Biochemist: This site on the bacterial Pathogenicity locus protein mixes greasy side chains with arginines and acids, across helices and loops. How does an antibody Fv cover the nonpolar parts while accommodating the charges?

The target: MTTESRSADRALRSLQSLPGIGPSLAADLARLGFREPEDLAGQDGLTLFRMLEAHTGLRQDPLVLDAFRCACHSASSLEHDKELIKPWVWARTRPSRMELALM

The starting design: VH: QVKLVQSGAEVKKPGASVKVSCKASGYSFTRYPIAWVRQAPGQGLEWIGEILYLVDWTNYAQKFQGRATMTADTSTSTVYMELSSLRSEDTAVYYCARLATPAVKDAVWGQGTTVTVSS VL: DIQMTQSPSSLSASVGDRVTITCQASQDISKLLNWYQQKPGKAPKLLIYYASNLASGVPSRFSGSGSGTDYTFTISSLQPEDIATYYCQQYFKRPLTFGGGTKVEIK

The two are predicted to dock like this:
Amino acid sequence: MTTESRSADRALRSLQSLPGIGPSLAADLARLGFREPEDLAGQDGLTLFRMLEAHTGLRQDPLVLDAFRCACHSASSLEHDKELIKPWVWARTRPSRMELALM
Amino acid sequence: QVKLVQSGAEVKKPGASVKVSCKASGYSFTRYPIAWVRQAPGQGLEWIGEILYLVDWTNYAQKFQGRATMTADTSTSTVYMELSSLRSEDTAVYYCARLATPAVKDAVWGQGTTVTVSS
Amino acid sequence: DIQMTQSPSSLSASVGDRVTITCQASQDISKLLNWYQQKPGKAPKLLIYYASNLASGVPSRFSGSGSGTDYTFTISSLQPEDIATYYCQQYFKRPLTFGGGTKVEIK
């Protein structure tokens, strides 16, 4: 296994340390140019969700928006509210599809 | 320092193929998409596609589907772009680049490789 | 695909002039837009990323603004070394697409 191959494996595993980010979403984040959790700092989860829908050409499960918002929040601060590192909590403030269309 | 160094100029006949190399140094190239962009003489910039080793992924603009093939060799830190069934309108400078993304706030371009297709 | 309509295609201005170039995207690109400078025989150079952020080492006379579909690139005081062709490029959606370019010349 080359040095470059080991680096790639670590990057994918590292992205999965973010709440709500499994293997599939980690690969999607990599395709969007995010290689490690620190790369999500300062990013907007809604923007990432819109990019993913544009990238795939498919409407994504609303739970993906929750996961991206949670992951971006988690990457942006060293101190976290214990509730805000739970992806499903973000469903409480998730925009409706109509609200997303107006944004 | 991040650097992309490309192979030298090529002259090809219509119907042939060309394979351009792009050697990356100064960063972990397998974790970033590497794009290929071409520019015909006196014309603008055209994205051909990209390769991301991390997830074994290539993505080609529809115009190049079936003609362009991108590969990577991690042992030499080199990516390749092969364009088949060449025609005169493929005459261009071909660039490899690590383009900006939401996470990557800079861009690094190779020096370009001139490919001339003439009979 | 996202069409990037850049205007003007060329312009001529005097040293010290304010230069403005526009790009219009065929759909909302959420500020995921770069501006490049390209001099003859050279690879493009990134000047602005995310619509308005200056790339490292780029002079402050260069700036960008915009949102949604409408974006503007400005050189506040044109210098002789700014003779080049300028391109916008969206990175919201694949395929990545460029504007047609704006050739800037000094009178």

Structural biologist: All structures and changes in binding here are computed, not measured. Numbering runs sequentially along each chain. Antibody residues are called heavy or light, and the others are the target's.

Biochemist: Do heavy leucine 54 to glycine and heavy alanine 103 to tyrosine make this a weaker binder?

Structural biologist: Yes, much weaker by prediction. In the starting design, heavy Leu54 rests on Ala8 and Leu12, and heavy Ala103 fits against Phe34 and Asp39. The variant has no reliable pose. Glycine removes a nonpolar side chain and tyrosine may crowd a tight space, so either could be responsible.

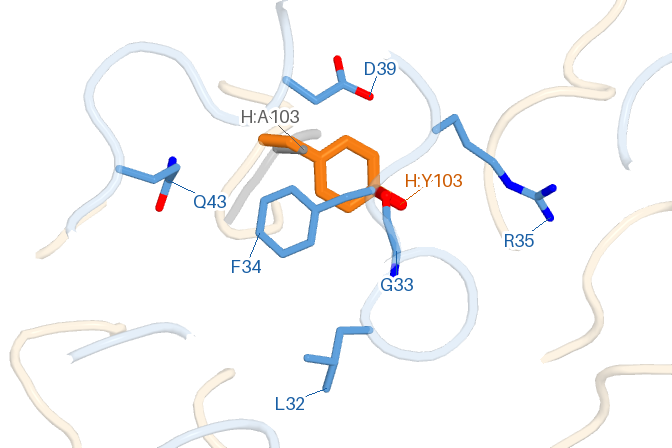
Heavy alanine 103 to tyrosine near Phe34, Arg35 and Asp39, with the old side chain gray, the new one orange and target residues blue. Dashes in these pictures mark polar contacts in a single prediction; some don't hold up in repeat predictions, and the text doesn't count them.

Biochemist: Do heavy tyrosine 32 to leucine and heavy threonine 101 to isoleucine loosen the hold on the target?

Structural biologist: Yes, the predicted hold is reduced. Heavy Tyr32 lies against Arg35 and hydrogen bonds to it, while heavy Thr101 touches Gly33. The new arrangement is uncertain. Both replacements remove a hydroxyl, and leucine also lacks the flat ring that suits an arginine, which may matter.

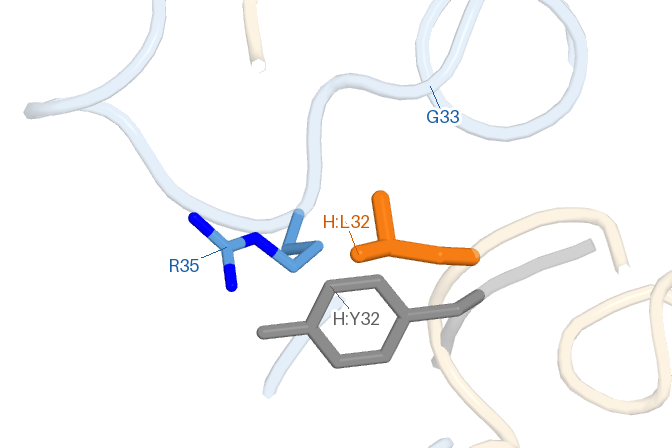
Heavy tyrosine 32 to leucine, with Gly33 and Arg35.

Biochemist: How do heavy threonine 58 to glutamate and heavy valine 104 to isoleucine look?

Structural biologist: Unremarkable, with predicted binding about the same. Heavy position 58 has no lasting target contact in either form, and heavy position 104 only grazes Gly33 and Arg35 before and after. Both seem peripheral, and we keep the starting design.

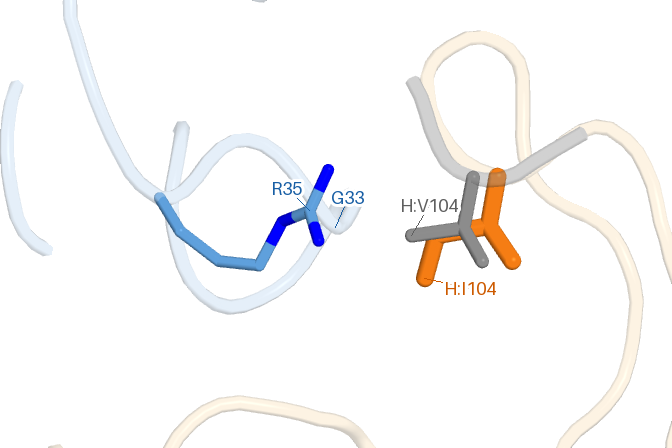
Heavy valine 104 to isoleucine, with Gly33 and Arg35.

Biochemist: Is the variant with heavy proline 102 to leucine and light phenylalanine 92 to glutamine a stronger binder than the working design?

Structural biologist: No, it is predicted to be far weaker. Heavy Pro102 sits on Phe34 and Met51, with its backbone hydrogen bonded to Gln43. Light Phe92 covers Arg50, Met51 and Ala54. No dependable pose emerges for the variant. Both rings meet the same methionine, so the pair probably disturbs a shared nonpolar patch.

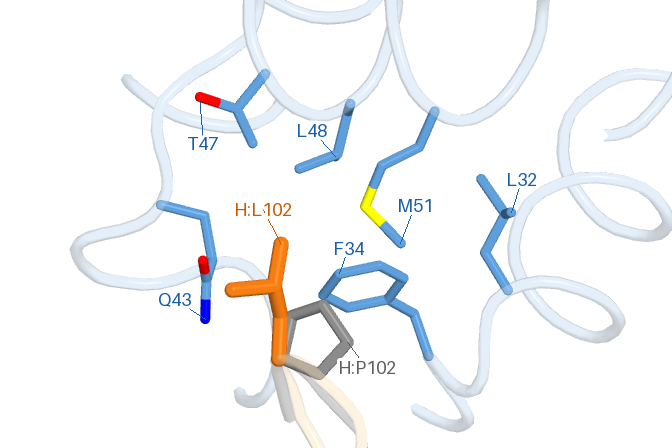
Heavy proline 102 to leucine, with Phe34, Gln43 and Met51.

Biochemist: What is the expected outcome of heavy tyrosine 53 to alanine with light phenylalanine 92 to leucine?

Structural biologist: Probably greatly diminished binding. Heavy Tyr53 only brushes Ser5, whereas light Phe92 spans that Met51 patch. The variant cannot be placed with confidence. Leucine stays nonpolar but lacks the broad aromatic face; still, the loss of the tyrosine could matter too.

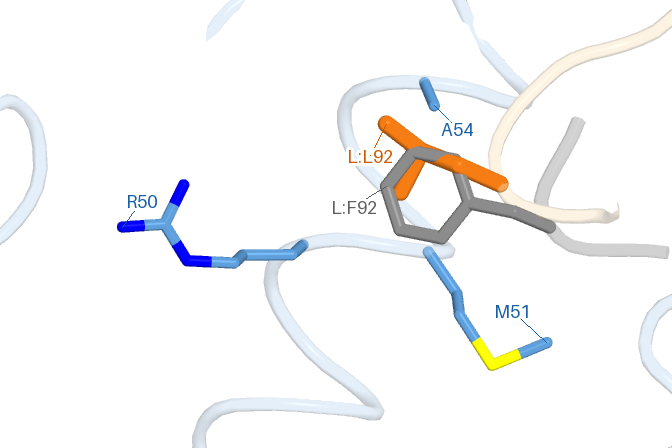
Light phenylalanine 92 to leucine, with Arg50, Met51 and Ala54.

Biochemist: Do heavy arginine 31 to lysine and light serine 30 to leucine make it a weaker binder?

Structural biologist: No, a stronger one in the prediction, and this becomes the working design. Heavy Lys31 keeps the arginine's packing on Ser7, Ala11 and Arg35, though not its salt bridge to Glu36. Light Ser30 hardly reaches Thr47, but leucine settles against Thr47 and Arg50. That added cover plausibly helps, since an arginine's stem is nonpolar, but the two replacements are not separated.

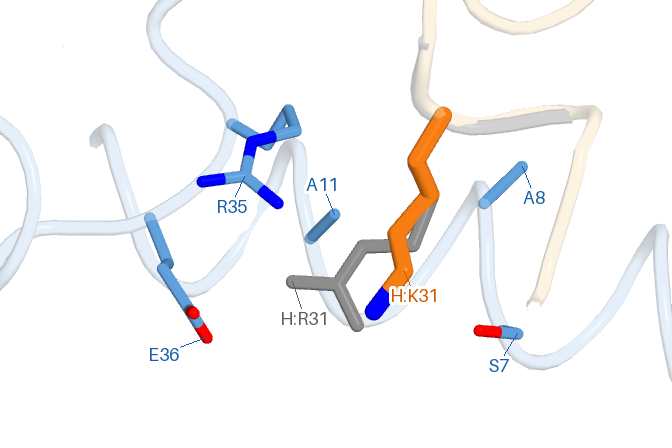
Heavy arginine 31 to lysine, with Ser7, Ala11, Arg35 and Glu36.

Biochemist: Do heavy threonine 30 to tyrosine and light lysine 93 to isoleucine reduce the hold?

Structural biologist: Yes, the modelled hold is looser. Heavy Thr30 hydrogen bonds to both the side chain and backbone of Glu4. Tyrosine trades that for packing on Glu4, Ser7 and Ala8, and heavy Ser28 loses its Glu4 bond too. Heavy Lys31 leaves Ala11, and heavy Leu52 leaves Arg31. Light position 93 touches Ala54 either way. A new salt bridge from light Asp28 to Arg50 does not compensate, suggesting that the small hydroxyl residues around Glu4 are valuable.

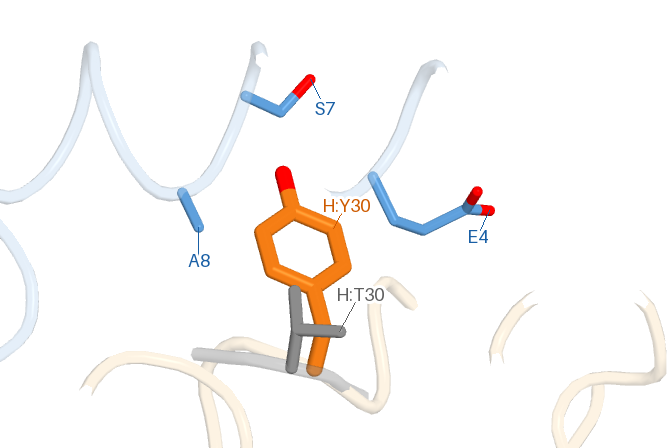
Heavy threonine 30 to tyrosine, with Glu4, Ser7 and Ala8.

Biochemist: How does heavy proline 102 to leucine look alongside light lysine 93 to tyrosine?

Structural biologist: Very poor; predicted binding deteriorates sharply. The proline's contacts with Phe34, Met51 and Gln43 and the lysine's with Ala54 give way to an unresolved pose. Leucine here has now accompanied two large losses, which casts suspicion on it without isolating it. Proline restricts the backbone and may hold this loop in shape.

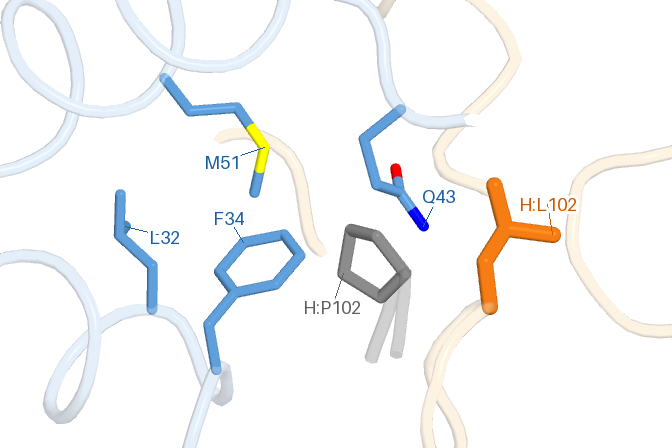
Heavy proline 102 to leucine, laid onto the earlier design's pose, with Phe34, Gln43 and Met51.

Biochemist: Is the heavy tyrosine 53 to serine variant stronger than the working design?

Structural biologist: No, far weaker by computation. The tyrosine's faint contact with Ser5 disappears, which hardly explains so much. But heavy Ser28 also loses its bond to Glu4, heavy Thr30 its packing there, and heavy Lys31 its contact with Ala11. I infer that the ring braces the neighboring loop, which would also fit the earlier alanine variant.

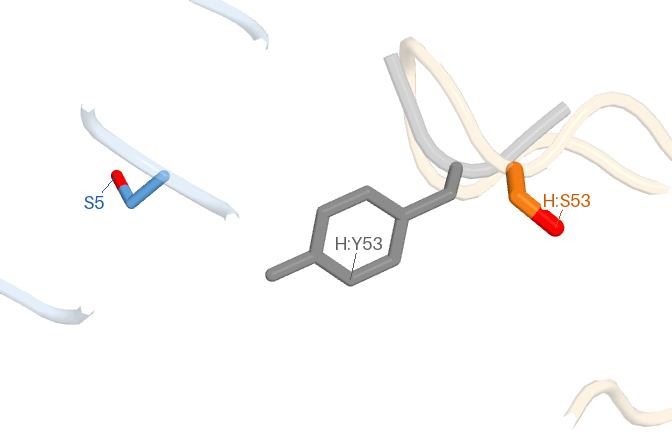
Heavy tyrosine 53 to serine, with Ser5.

Biochemist: What is the expected outcome of light phenylalanine 92 to tryptophan?

Structural biologist: Probably much poorer binding. The phenylalanine fits over Arg50, Met51 and Ala54, while tryptophan yields no trustworthy pose. This replacement comes alone, so aromatic character is evidently insufficient. Together with the glutamine and leucine variants, it suggests a need for phenylalanine's particular size and shape.

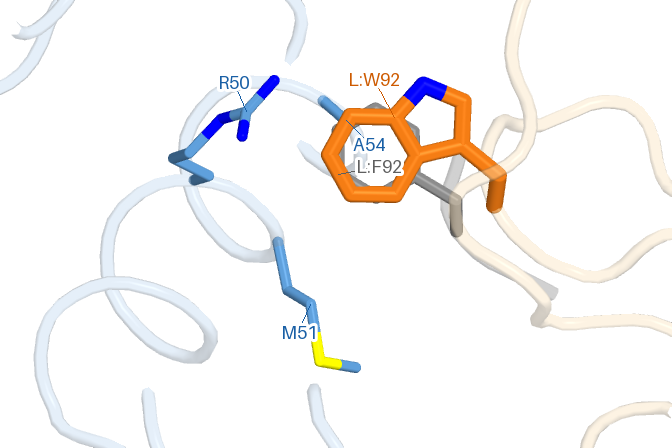
Light phenylalanine 92 to tryptophan, with Arg50, Met51 and Ala54.

Biochemist: Do heavy serine 28 to arginine and light leucine 30 to glutamine make it a weaker binder?

Structural biologist: Yes, weaker as modelled. The serine's hydrogen bond to Glu4 goes, and arginine finds no stable partner despite its complementary charge. Light Gln30 hydrogen bonds to Arg50 instead of packing on it and Thr47, and heavy Leu54 slips off Leu12. An exposed hydrogen bond competes with water and may not repay the lost packing, though either replacement could account for the decline.

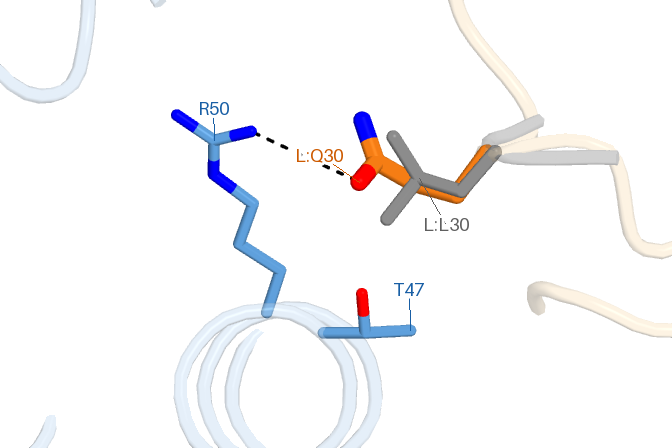
Light leucine 30 to glutamine, with Thr47 and Arg50.

Biochemist: Does light arginine 94 to leucine weaken the hold?

Structural biologist: No, the predicted hold becomes much firmer, and we carry it forward. The arginine only skims Arg31 and His55. Leucine packs against His55, and the backbones of light Tyr91 and light Phe92 gain hydrogen bonds to that histidine. Heavy Trp57 gives up His55, and heavy Leu52 gives up Arg31. Removing a positive charge near Arg31 may relieve repulsion and let the light loop settle.

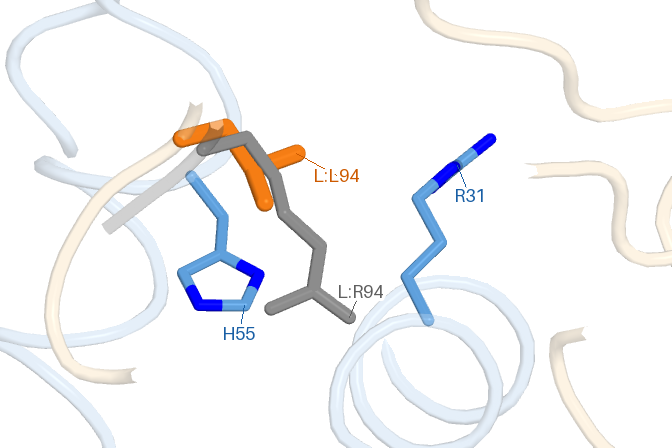
Light arginine 94 to leucine, with Arg31 and His55.

Biochemist: How do heavy proline 102 to lysine and light leucine 30 to glutamine look?

Structural biologist: Poor, with a steep predicted decline. Heavy Lys102 touches and hydrogen bonds to Gln43 but abandons Phe34 and Met51. Light Gln30 again exchanges packing for a bond to Arg50. Heavy Thr101 leaves Gly33, although heavy Leu52 regains Arg31. Both replacements swap nonpolar cover for polar contacts, which likely costs binding.

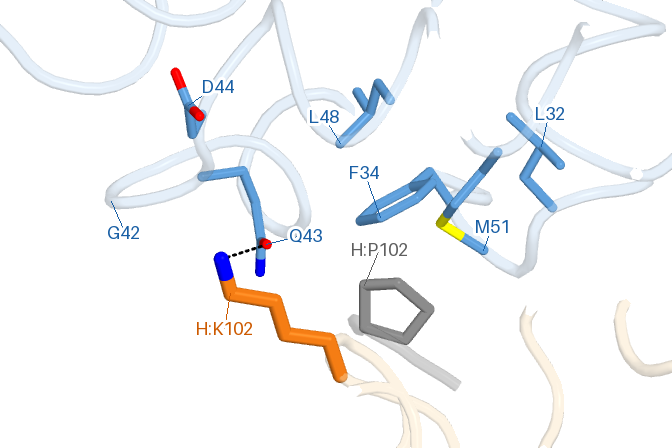
Heavy proline 102 to lysine, with Phe34, Gln43 and Met51.

Biochemist: Is the variant with heavy proline 33 to lysine and heavy tryptophan 57 to isoleucine stronger than the working design?

Structural biologist: Yes, it is predicted to be stronger, and we keep both. Heavy Pro33 scarcely meets Arg31, whereas lysine hydrogen bonds to its backbone, presumably at the carbonyl oxygen. Heavy Ile57 maintains the tryptophan's packing on Arg31, and heavy Val55 gains Ala30. The new bond or the closer fit could explain the gain, so neither replacement gets sole credit.

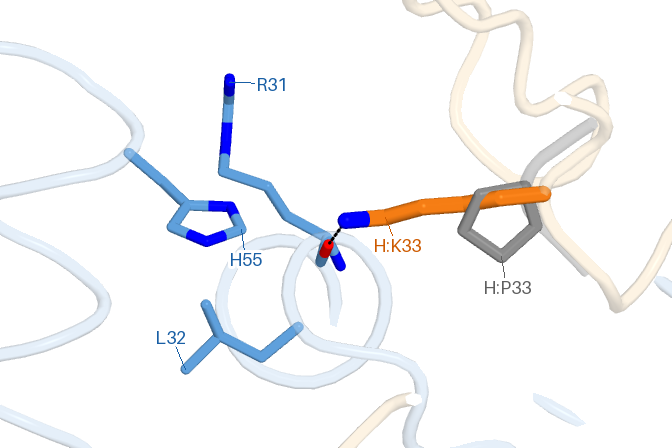
Heavy proline 33 to lysine, with Arg31, Leu32 and His55.

Biochemist: What is the expected outcome of heavy tyrosine 27 to arginine with heavy alanine 103 to tyrosine?

Structural biologist: Probably a large loss of binding. Heavy Tyr27 makes only glancing contact with Glu4. Heavy Ala103 nestles against Phe34 and Asp39, its backbone now bonded to Arg35. The variant has no convincing pose. As before, tyrosine may be too bulky at heavy position 103, but it never appears alone.

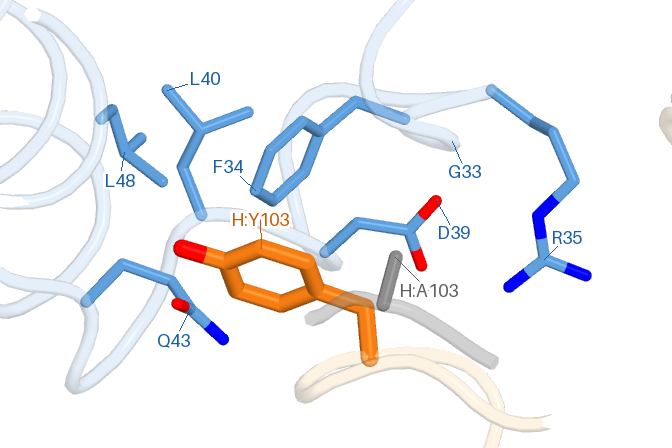
Heavy alanine 103 to tyrosine, laid onto the earlier design's pose, with Phe34, Arg35 and Asp39.

Biochemist: Which design is best overall?

Structural biologist: The one carrying heavy Lys31, Lys33 and Ile57 with light Leu30 and Leu94. It is predicted to bind far better than the start, and its modelled interface is confident.

The final design: VH: QVKLVQSGAEVKKPGASVKVSCKASGYSFTKYKIAWVRQAPGQGLEWIGEILYLVDITNYAQKFQGRATMTADTSTSTVYMELSSLRSEDTAVYYCARLATPAVKDAVWGQGTTVTVSS VL: DIQMTQSPSSLSASVGDRVTITCQASQDILKLLNWYQQKPGKAPKLLIYYASNLASGVPSRFSGSGSGTDYTFTISSLQPEDIATYYCQQYFKLPLTFGGGTKVEIK

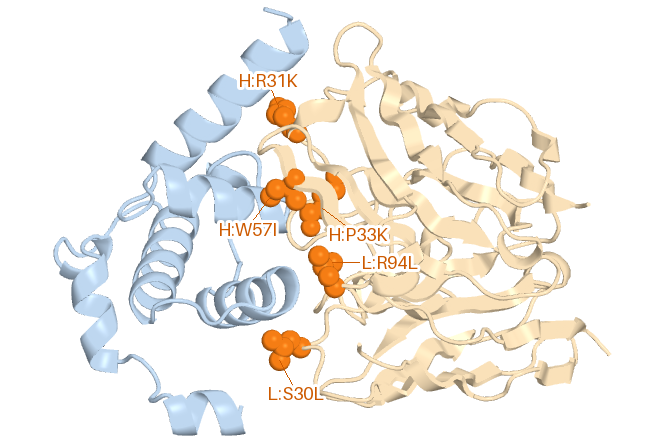
The whole final complex, with the target pale blue, the binder pale orange and side chains that differ from the start as orange spheres.

Biochemist: What does this target want from a binder?

Structural biologist: The predictions favor closely fitted nonpolar side chains over Phe34 and Met51: heavy Pro102, a small heavy Ala103 and light Phe92. They favor leucine at light position 94 against His55, the clearest single gain, and probably at light position 30 against Thr47 and Arg50. Heavy Leu54, Val55 and Ile57 extend that cover across Leu12, Ala30 and Arg31.

The favored polar contacts are specific: small hydroxyls at heavy positions 28 and 30 for Glu4, heavy Tyr32 for Arg35, and heavy Lys33 for the Arg31 backbone. The predictions argue against enlarging snug residues, trading packing for exposed polar groups, or trimming heavy Tyr53, which seems to support the interface while making almost no contact itself.